# Nanobody mutations at the interface with a 4-oxalocrotonate tautomerase domain

The target is a 4-oxalocrotonate tautomerase domain-containing protein from a Clostridiaceae bacterium.

Target sequence: MPVITIKSKDSERKPELQKFAEEISIKTGIAVSRIQVIAEYYSAEDFFTNNVHAIISISISEKNDKNTIQELMQACASIAAKHFSVEENQIAVTAYPVGTGYLFVNNHFI

Starting nanobody (VHH), numbered sequentially along the chain: DVQLQASGGGSVQAGGSLRLSCVASQNLNSFFSLGWYRQVPGSQRERVALILLGRTYYAGSVEGRFTISRDNAKNSIYLQMNNLKPEDSAVYYCRALDEFGYWGQGTQVTVSS

Computed backbone of the complex, before any changes:
């Protein structure tokens, strides 16, 4: 269950989160029902970057192989760039692998 | 553990056809998506075909030439490759996803001009 957090300045151009998740699903093969997307918007004084429009954090189980995680990171960058109408190199993505047993979903540790 | 066994690769002349097969160790309905990827040395894996919740998707470079299918009774995923081109030469990997992604070991396809 990937959790994708999109961090940007609060502006008029915002991603459509359900559509974002559906596009990620098609790109990666991860079922849309397993994708969580959160947007965090900051005032200009609380968001400083150097030539980066948005910062994306991905929480994802370490049981996913590196190719799967990197495919998701690349999909996030390209799809977010499209939603914000910016270049892909203006999206920074960090993945945080979650250790086995440290995800609690549907009343189970995974 | 999920195991995927890919086969059916080989050498063929341009314009020819090949059919790749992938046998899964468990029922295909347990997966959310099934797919085929390909890779040439020095490049990242490219998605070629995908079945996602009953819908199929293809890379633009293979659309109209390749067809993904499945046989649930045989726990098998197929890639029918028609009108093959030299640029289709790669190692082909089958993939299945449930909560996690699983890969086959790959099968070599070589298309000569």
């Amino acid at each position: 269950m990937p959790v994708i957090t999109i961090k940007s300045k609060d502006s008029e151009r915002k991603p459509e989160l359900q559509k974002f998740a559906e596009e990620i699903s098609i790109k990666t093969g991860i079922a849309v029902s397993r994708i969580q997307v959160i947007a965090e918007y900051y005032s200009a004084e609380d968001f400083f970057t150097n030539n980066v429009h948005a910062i994306i954090s991905i929480s994802i189980s370490e049981k996913n192989d590196k190719n799967t995680i990197q495919e998701l990171m690349q999909a996030c960058a390209s799809i977010a760039a499209k939603h914000f109408s910016v270049e892909e190199n203006q999206i920074a993505v960090t993945a945080y692998p979650v250790g086995t047993g440290y995800l609690f979903v549907n009343n189970h540790f995974i | 553990d999920v195991q995927l066994q890919a086969s059916g690769g080989g050498s063929v002349q341009a314009g020819g056809s090949l059919r790749l097969s992938c046998v899964a160790s468990q029922n295909l309905n347990s997966f959310f998506s099934l797919g085929w990827y390909r890779q040439v040395p020095g490049s990242q894996r490219e998605r070629v075909a995908l079945i996602l919740l009953g819908r199929t998707y293809y890379a633009g470079s293979v659309e109209g030439r390749f067809t993904i299918s499945r046989d649930n009774a045989k726990n098998s995923i197929y890639l029918q490759m028609n009108n093959l081109k030299p640029e289709d030469s790669a190692v082909y990997y089958c993939r299945a996803l449930d909560e996690f992604g699983y890969w086959g070991q790959g099968t070599q396809v070589t298309v000569s001009s």

All structures and effects on binding described here are predictions from computer models of the complex, not measurements.

1. The first design carries S30I in CDR1, where the serine makes no stable contact with the target. Predicted affinity increases, and this becomes the working design. The isoleucine makes no stable contact either, although the binder's framework residue W103 now packs against target D65. Any benefit is probably indirect, since the contacts at the mutated position do not explain it.

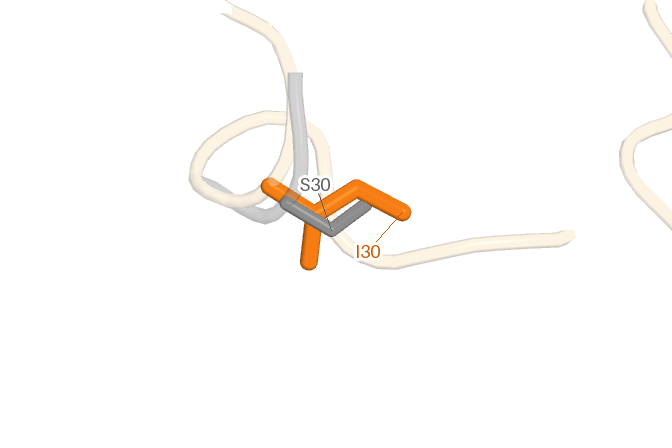
S30I, with no target residue near enough to draw; close-ups show the old side chain in gray, the new one in orange and target residues in blue. Only one of the repeated predictions is pictured each time, with dashes for its possible hydrogen bonds; the text goes by what most predictions agree on, which may be fewer bonds.

2. L50F enlarges a CDR2 leucine that rests on target G29. The mutation is predicted to be strongly deleterious, and the model cannot place the binder reliably. Because glycine has no side chain, its neighbors lie close to the target's backbone, which may leave no room for a rigid ring.

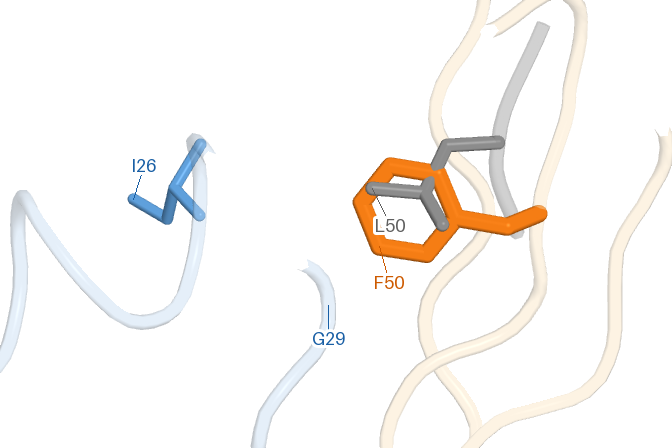
L50F beside target I26 and G29.

3. In CDR3, F100 lies against target K63, and F100W gives it a larger ring system. Predicted affinity decreases. The binding pose is uncertain, but the indole may be too broad for the surface that the phenyl ring covers.

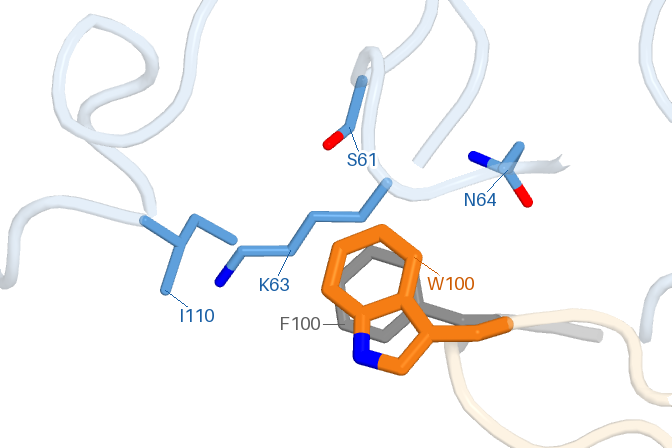
F100W with target S61, K63, N64 and I110.

4. R95E reverses the charge of a CDR3 arginine that forms a salt bridge with target E71, hydrogen-bonds to the backbone of target T28, and both hydrogen-bonds to and packs against target T68. A large decrease in predicted affinity follows, with no dependable model of the complex. Glutamate would remove the salt bridge and probably repel E71.

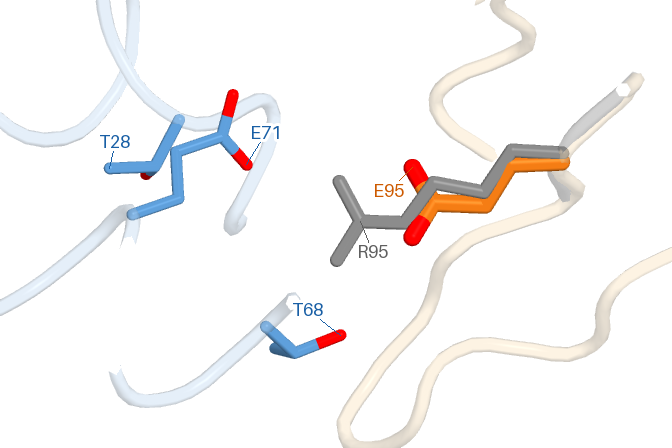
R95E, overlaid on the earlier design's pose, with target T28, T68 and E71.

5. L97G removes the CDR3 side chain that packs against target I30. This is predicted to be highly deleterious, and no convincing pose emerges. Glycine presumably leaves a hydrophobic patch uncovered and may also loosen the loop.

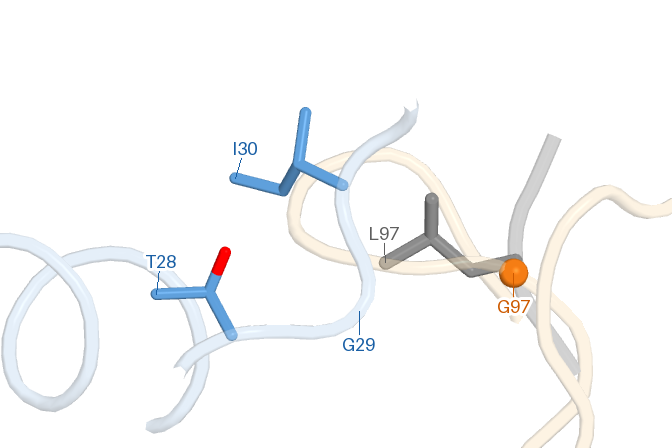
L97G, overlaid on the earlier design's pose, with target T28, G29 and I30.

6. The binder leucine resting on target G29 is next shortened by L50V. Predicted affinity decreases sharply, and the binder's placement is unresolved. Valine may not reach the target. Since phenylalanine also fares poorly, the position appears to need leucine's size and shape as well as its hydrophobicity.

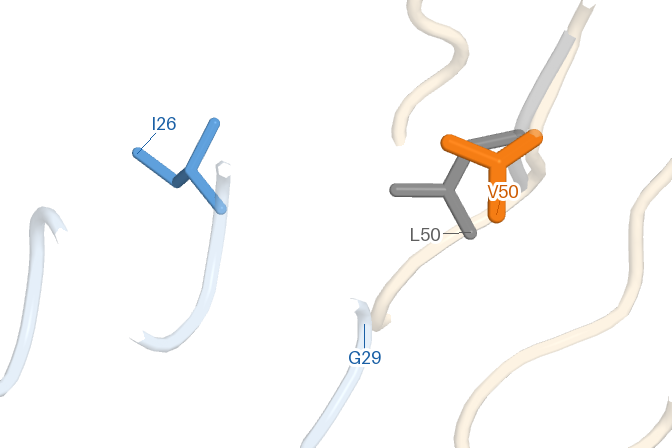
L50V, overlaid on the earlier design's pose, with target I26 and G29.

7. F32 in CDR1 packs against target A31 and R34, and this design replaces it with tryptophan (F32W). The mutation is predicted to be deleterious. No reliable pose is available to interpret, although the added bulk may be hard to accommodate beside these residues.

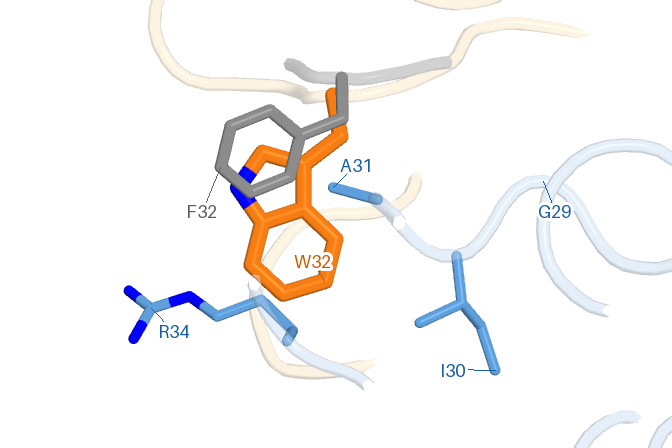
F32W with target G29, I30, A31 and R34.

8. L52I exchanges another CDR2 leucine that touches target G29 for its isomer. Predicted affinity decreases greatly, and the docking becomes uncertain. Isoleucine has the same volume but branches at the β-carbon, nearer the backbone, which suggests that shape matters here.

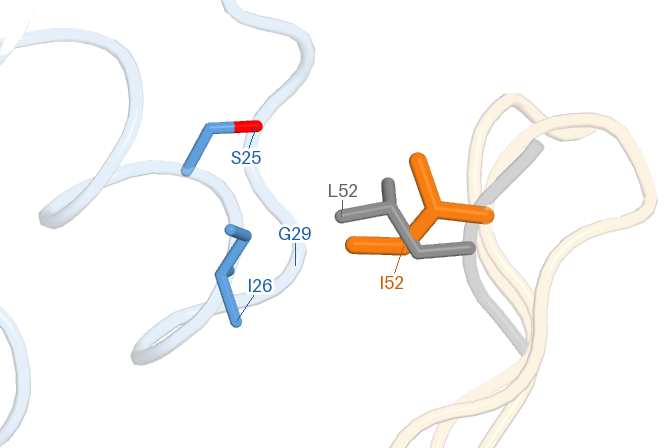
L52I with target S25, I26 and G29.

9. R95Q puts a neutral amide in place of the binder arginine that engages target T28, T68 and E71. The predicted effect is strongly deleterious, and the complex is not modelled with confidence. Glutamine can donate hydrogen bonds but is shorter and cannot form a salt bridge, so merely avoiding repulsion from E71 seems insufficient.

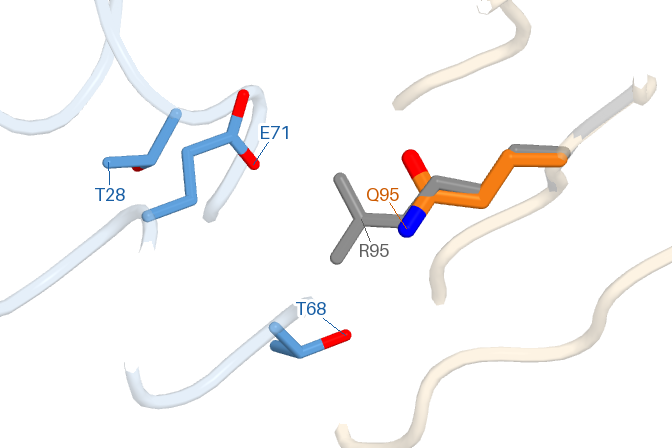
R95Q, overlaid on the earlier design's pose, with target T28, T68 and E71.

10. With R95K, the same contacts to target T28, T68 and E71 pass to a different basic side chain. The mutation is predicted to be neutral, and the working design keeps arginine. Lysine preserves the E71 salt bridge but loses the T28 and T68 contacts. Elsewhere in the binder, W103 gains a hydrogen bond to target T68 and stops packing on target D65, while R47 loses its bond to the backbone of target K27. Together, the variants at 95 point to positive charge as the main requirement.

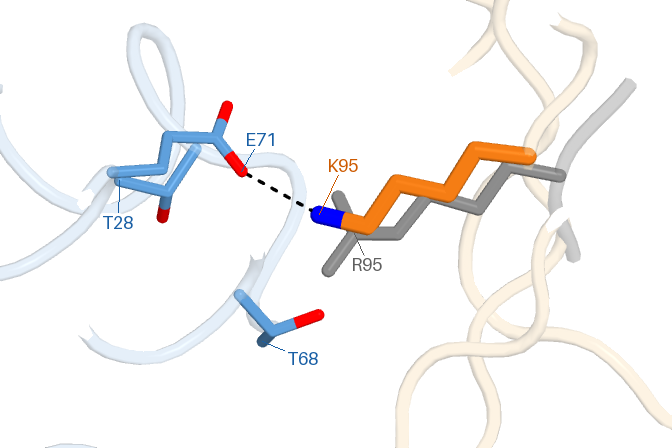
R95K with target T28, T68 and E71.

11. S33 in CDR1 packs against target G29 and hydrogen-bonds to its backbone; S33M substitutes a longer, nonpolar side chain. There is a steep decrease in predicted affinity, and no trustworthy pose. Methionine lacks the hydroxyl and probably crowds this close approach to the target.

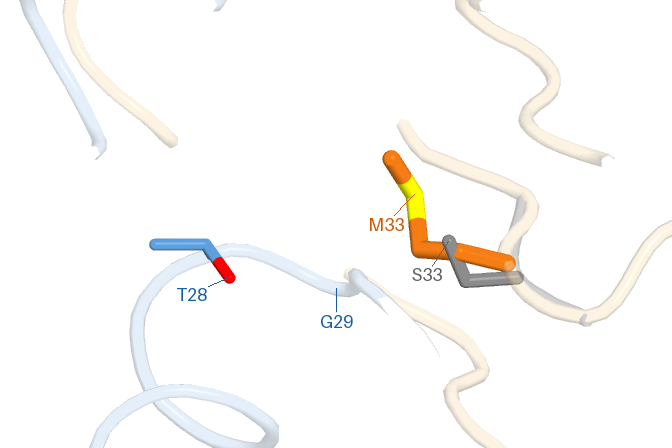
S33M, overlaid on the earlier design's pose, with target T28 and G29.

12. F100L replaces the binder ring lying on target K63 with an aliphatic group. Predicted affinity decreases, and the pose is left in doubt. Leucine may offer the lysine less flat surface than phenylalanine does, while the tryptophan result suggests that aromaticity alone is not enough.

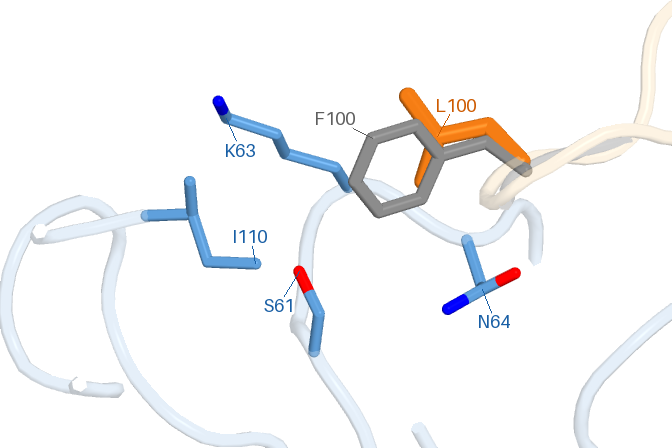
F100L with target S61, K63, N64 and I110.

13. L52T introduces a small polar residue where the CDR2 leucine meets target G29. It is predicted to be markedly deleterious, again without a settled pose. Threonine shares isoleucine's β-branching and has less nonpolar surface, so both may fail to reproduce leucine's fit.

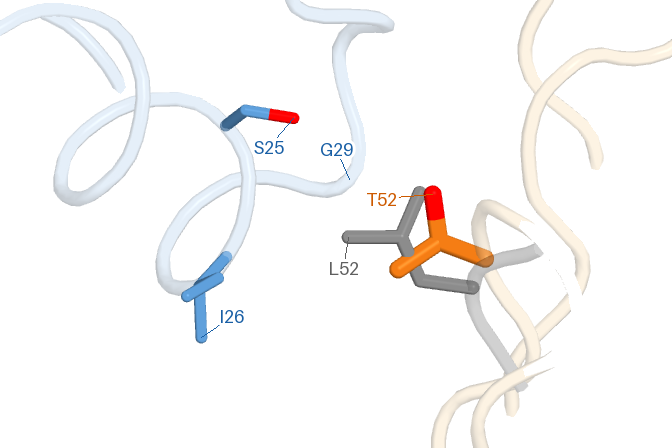
L52T with target S25, I26 and G29.

14. G101 in CDR3 only grazes target N64 and T68, and G101L adds a sizeable side chain there. Predicted affinity decreases substantially. The model finds no clear binding arrangement, possibly because leucine exceeds the available space.

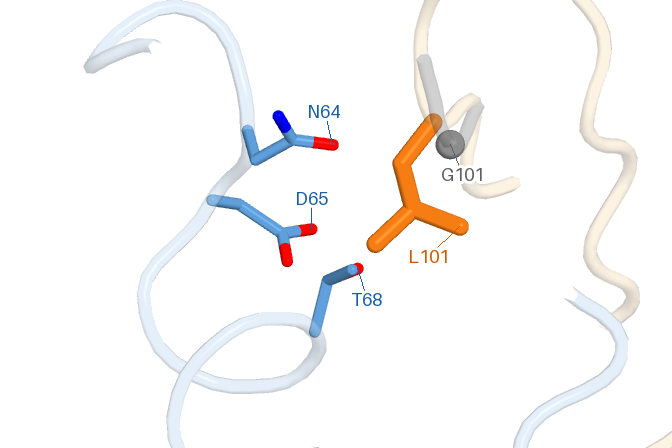
G101L, overlaid on the earlier design's pose, with target N64, D65 and T68.

15. G101A adds only a methyl group to that glycine near target N64 and T68. Predicted affinity increases greatly, and the working design now carries S30I and G101A. The alanine lightly touches target D65 and T68; binder F100 gains packing on target N64, and binder R95 loses its hydrogen bond to T68. These small changes hardly explain so large an effect. A methyl group may fit where leucine cannot, while making the loop less flexible than glycine does.

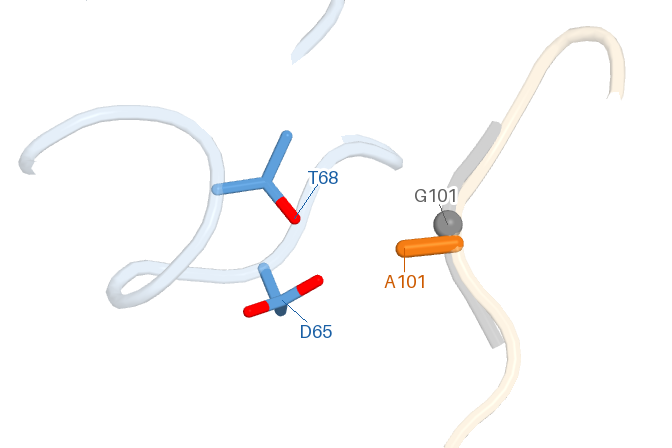
G101A with target D65 and T68.

16. In the working design, binder L97 packs against target G29 and I30, and L97R makes it long and charged. The mutation is predicted to be strongly deleterious. Arginine still touches target I30 and adds a hydrogen bond to target N64, but the G29 contact disappears, as does the packing of binder F100 on N64. The new bond apparently cannot replace the nonpolar fit of leucine, which glycine also lacks.

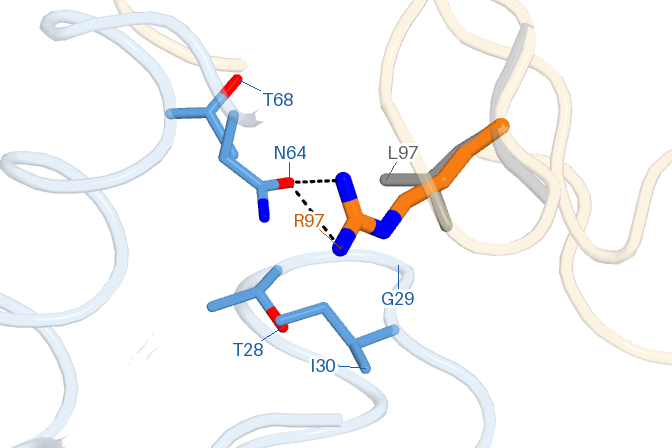
L97R with target T28, G29, I30, N64 and T68.

17. F32I trades the CDR1 ring that contacts target A31 and R34 for a smaller branched side chain. Predicted affinity is essentially unchanged, and the mutation is not retained. Isoleucine keeps only the A31 contact, while binder E99 gains packing against R34. The ring therefore seems dispensable.

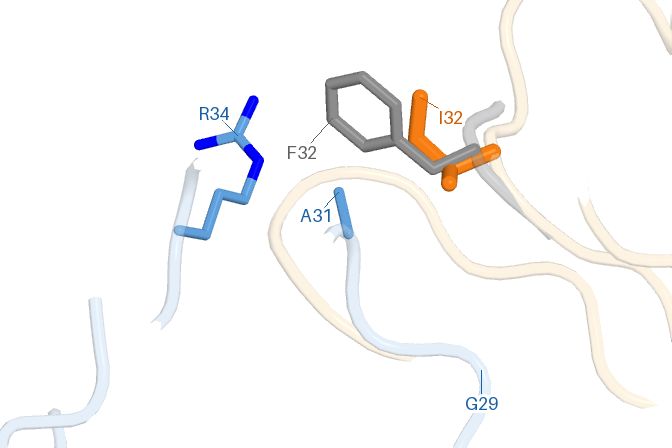
F32I with target G29, A31 and R34.

18. F32D places an acid where that phenylalanine meets target A31 and R34. This is predicted to be beneficial, and it joins S30I and G101A in the working design. Aspartate still packs on A31 and forms a salt bridge with R34. The backbones of binder D98 and A101 gain hydrogen bonds to target R34 and N64, respectively. Binder F100 gains contact with target S61 and loses it with N64, and binder L52 no longer packs on target I26. The likely advantage is charge complementarity with R34, which none of the hydrophobic residues at 32 supplies.

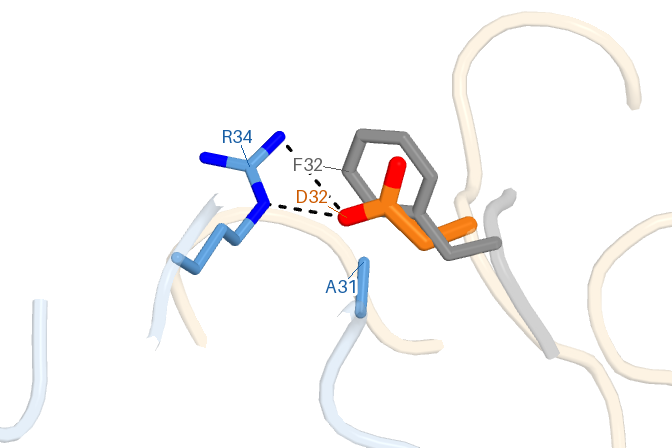
F32D with target A31 and R34.

19. Binder F100 now spans target S61 and K63, and F100T replaces it with a short polar residue. Predicted affinity decreases, so phenylalanine stays. Threonine keeps the K63 contact but loses S61, probably through lack of reach. None of the replacements tested matches the phenyl ring.

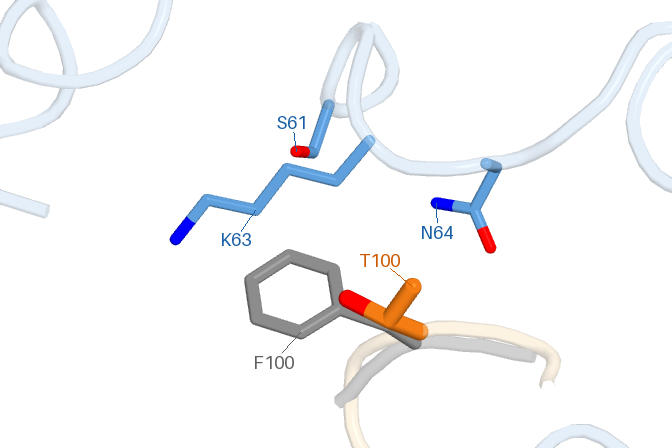
F100T with target S61, K63 and N64.

The best design overall is design 18, which combines S30I, F32D and G101A. Its predicted affinity is much higher than that of the starting nanobody, and its interface is modelled with confidence.

Final sequence: DVQLQASGGGSVQAGGSLRLSCVASQNLNIFDSLGWYRQVPGSQRERVALILLGRTYYAGSVEGRFTISRDNAKNSIYLQMNNLKPEDSAVYYCRALDEFAYWGQGTQVTVSS

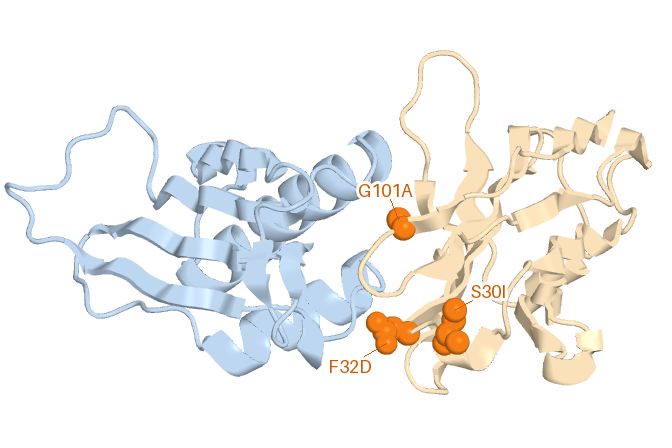
The final complex, with the target in pale blue, the binder in pale orange and the side chains that differ from the start as orange spheres.

The predictions favor a binder that fits closely around target G29 and I30, using a small hydrogen-bonding serine at 33 and leucines at 50, 52 and 97. They also favor complementary charges: arginine or lysine at 95 facing target E71, and aspartate at 32 joining binder E99 against target R34. Phenylalanine is preferred at 100, over target S61 and K63, and alanine at 101, beside target N64 and T68. Isoleucine at binder position 30 is favored without a direct contact. The binder's Y37, Q44, R47 and W103 add framework hydrogen bonds to target E71, Q74, the I26–K27 backbone and D65, respectively, but were not varied. The models argue against reshaping the side chains around target G29, removing the positive charge at 95, replacing the phenyl ring at 100, or adding bulk at 32, 33 or 101 beyond these preferred sizes and the original F32.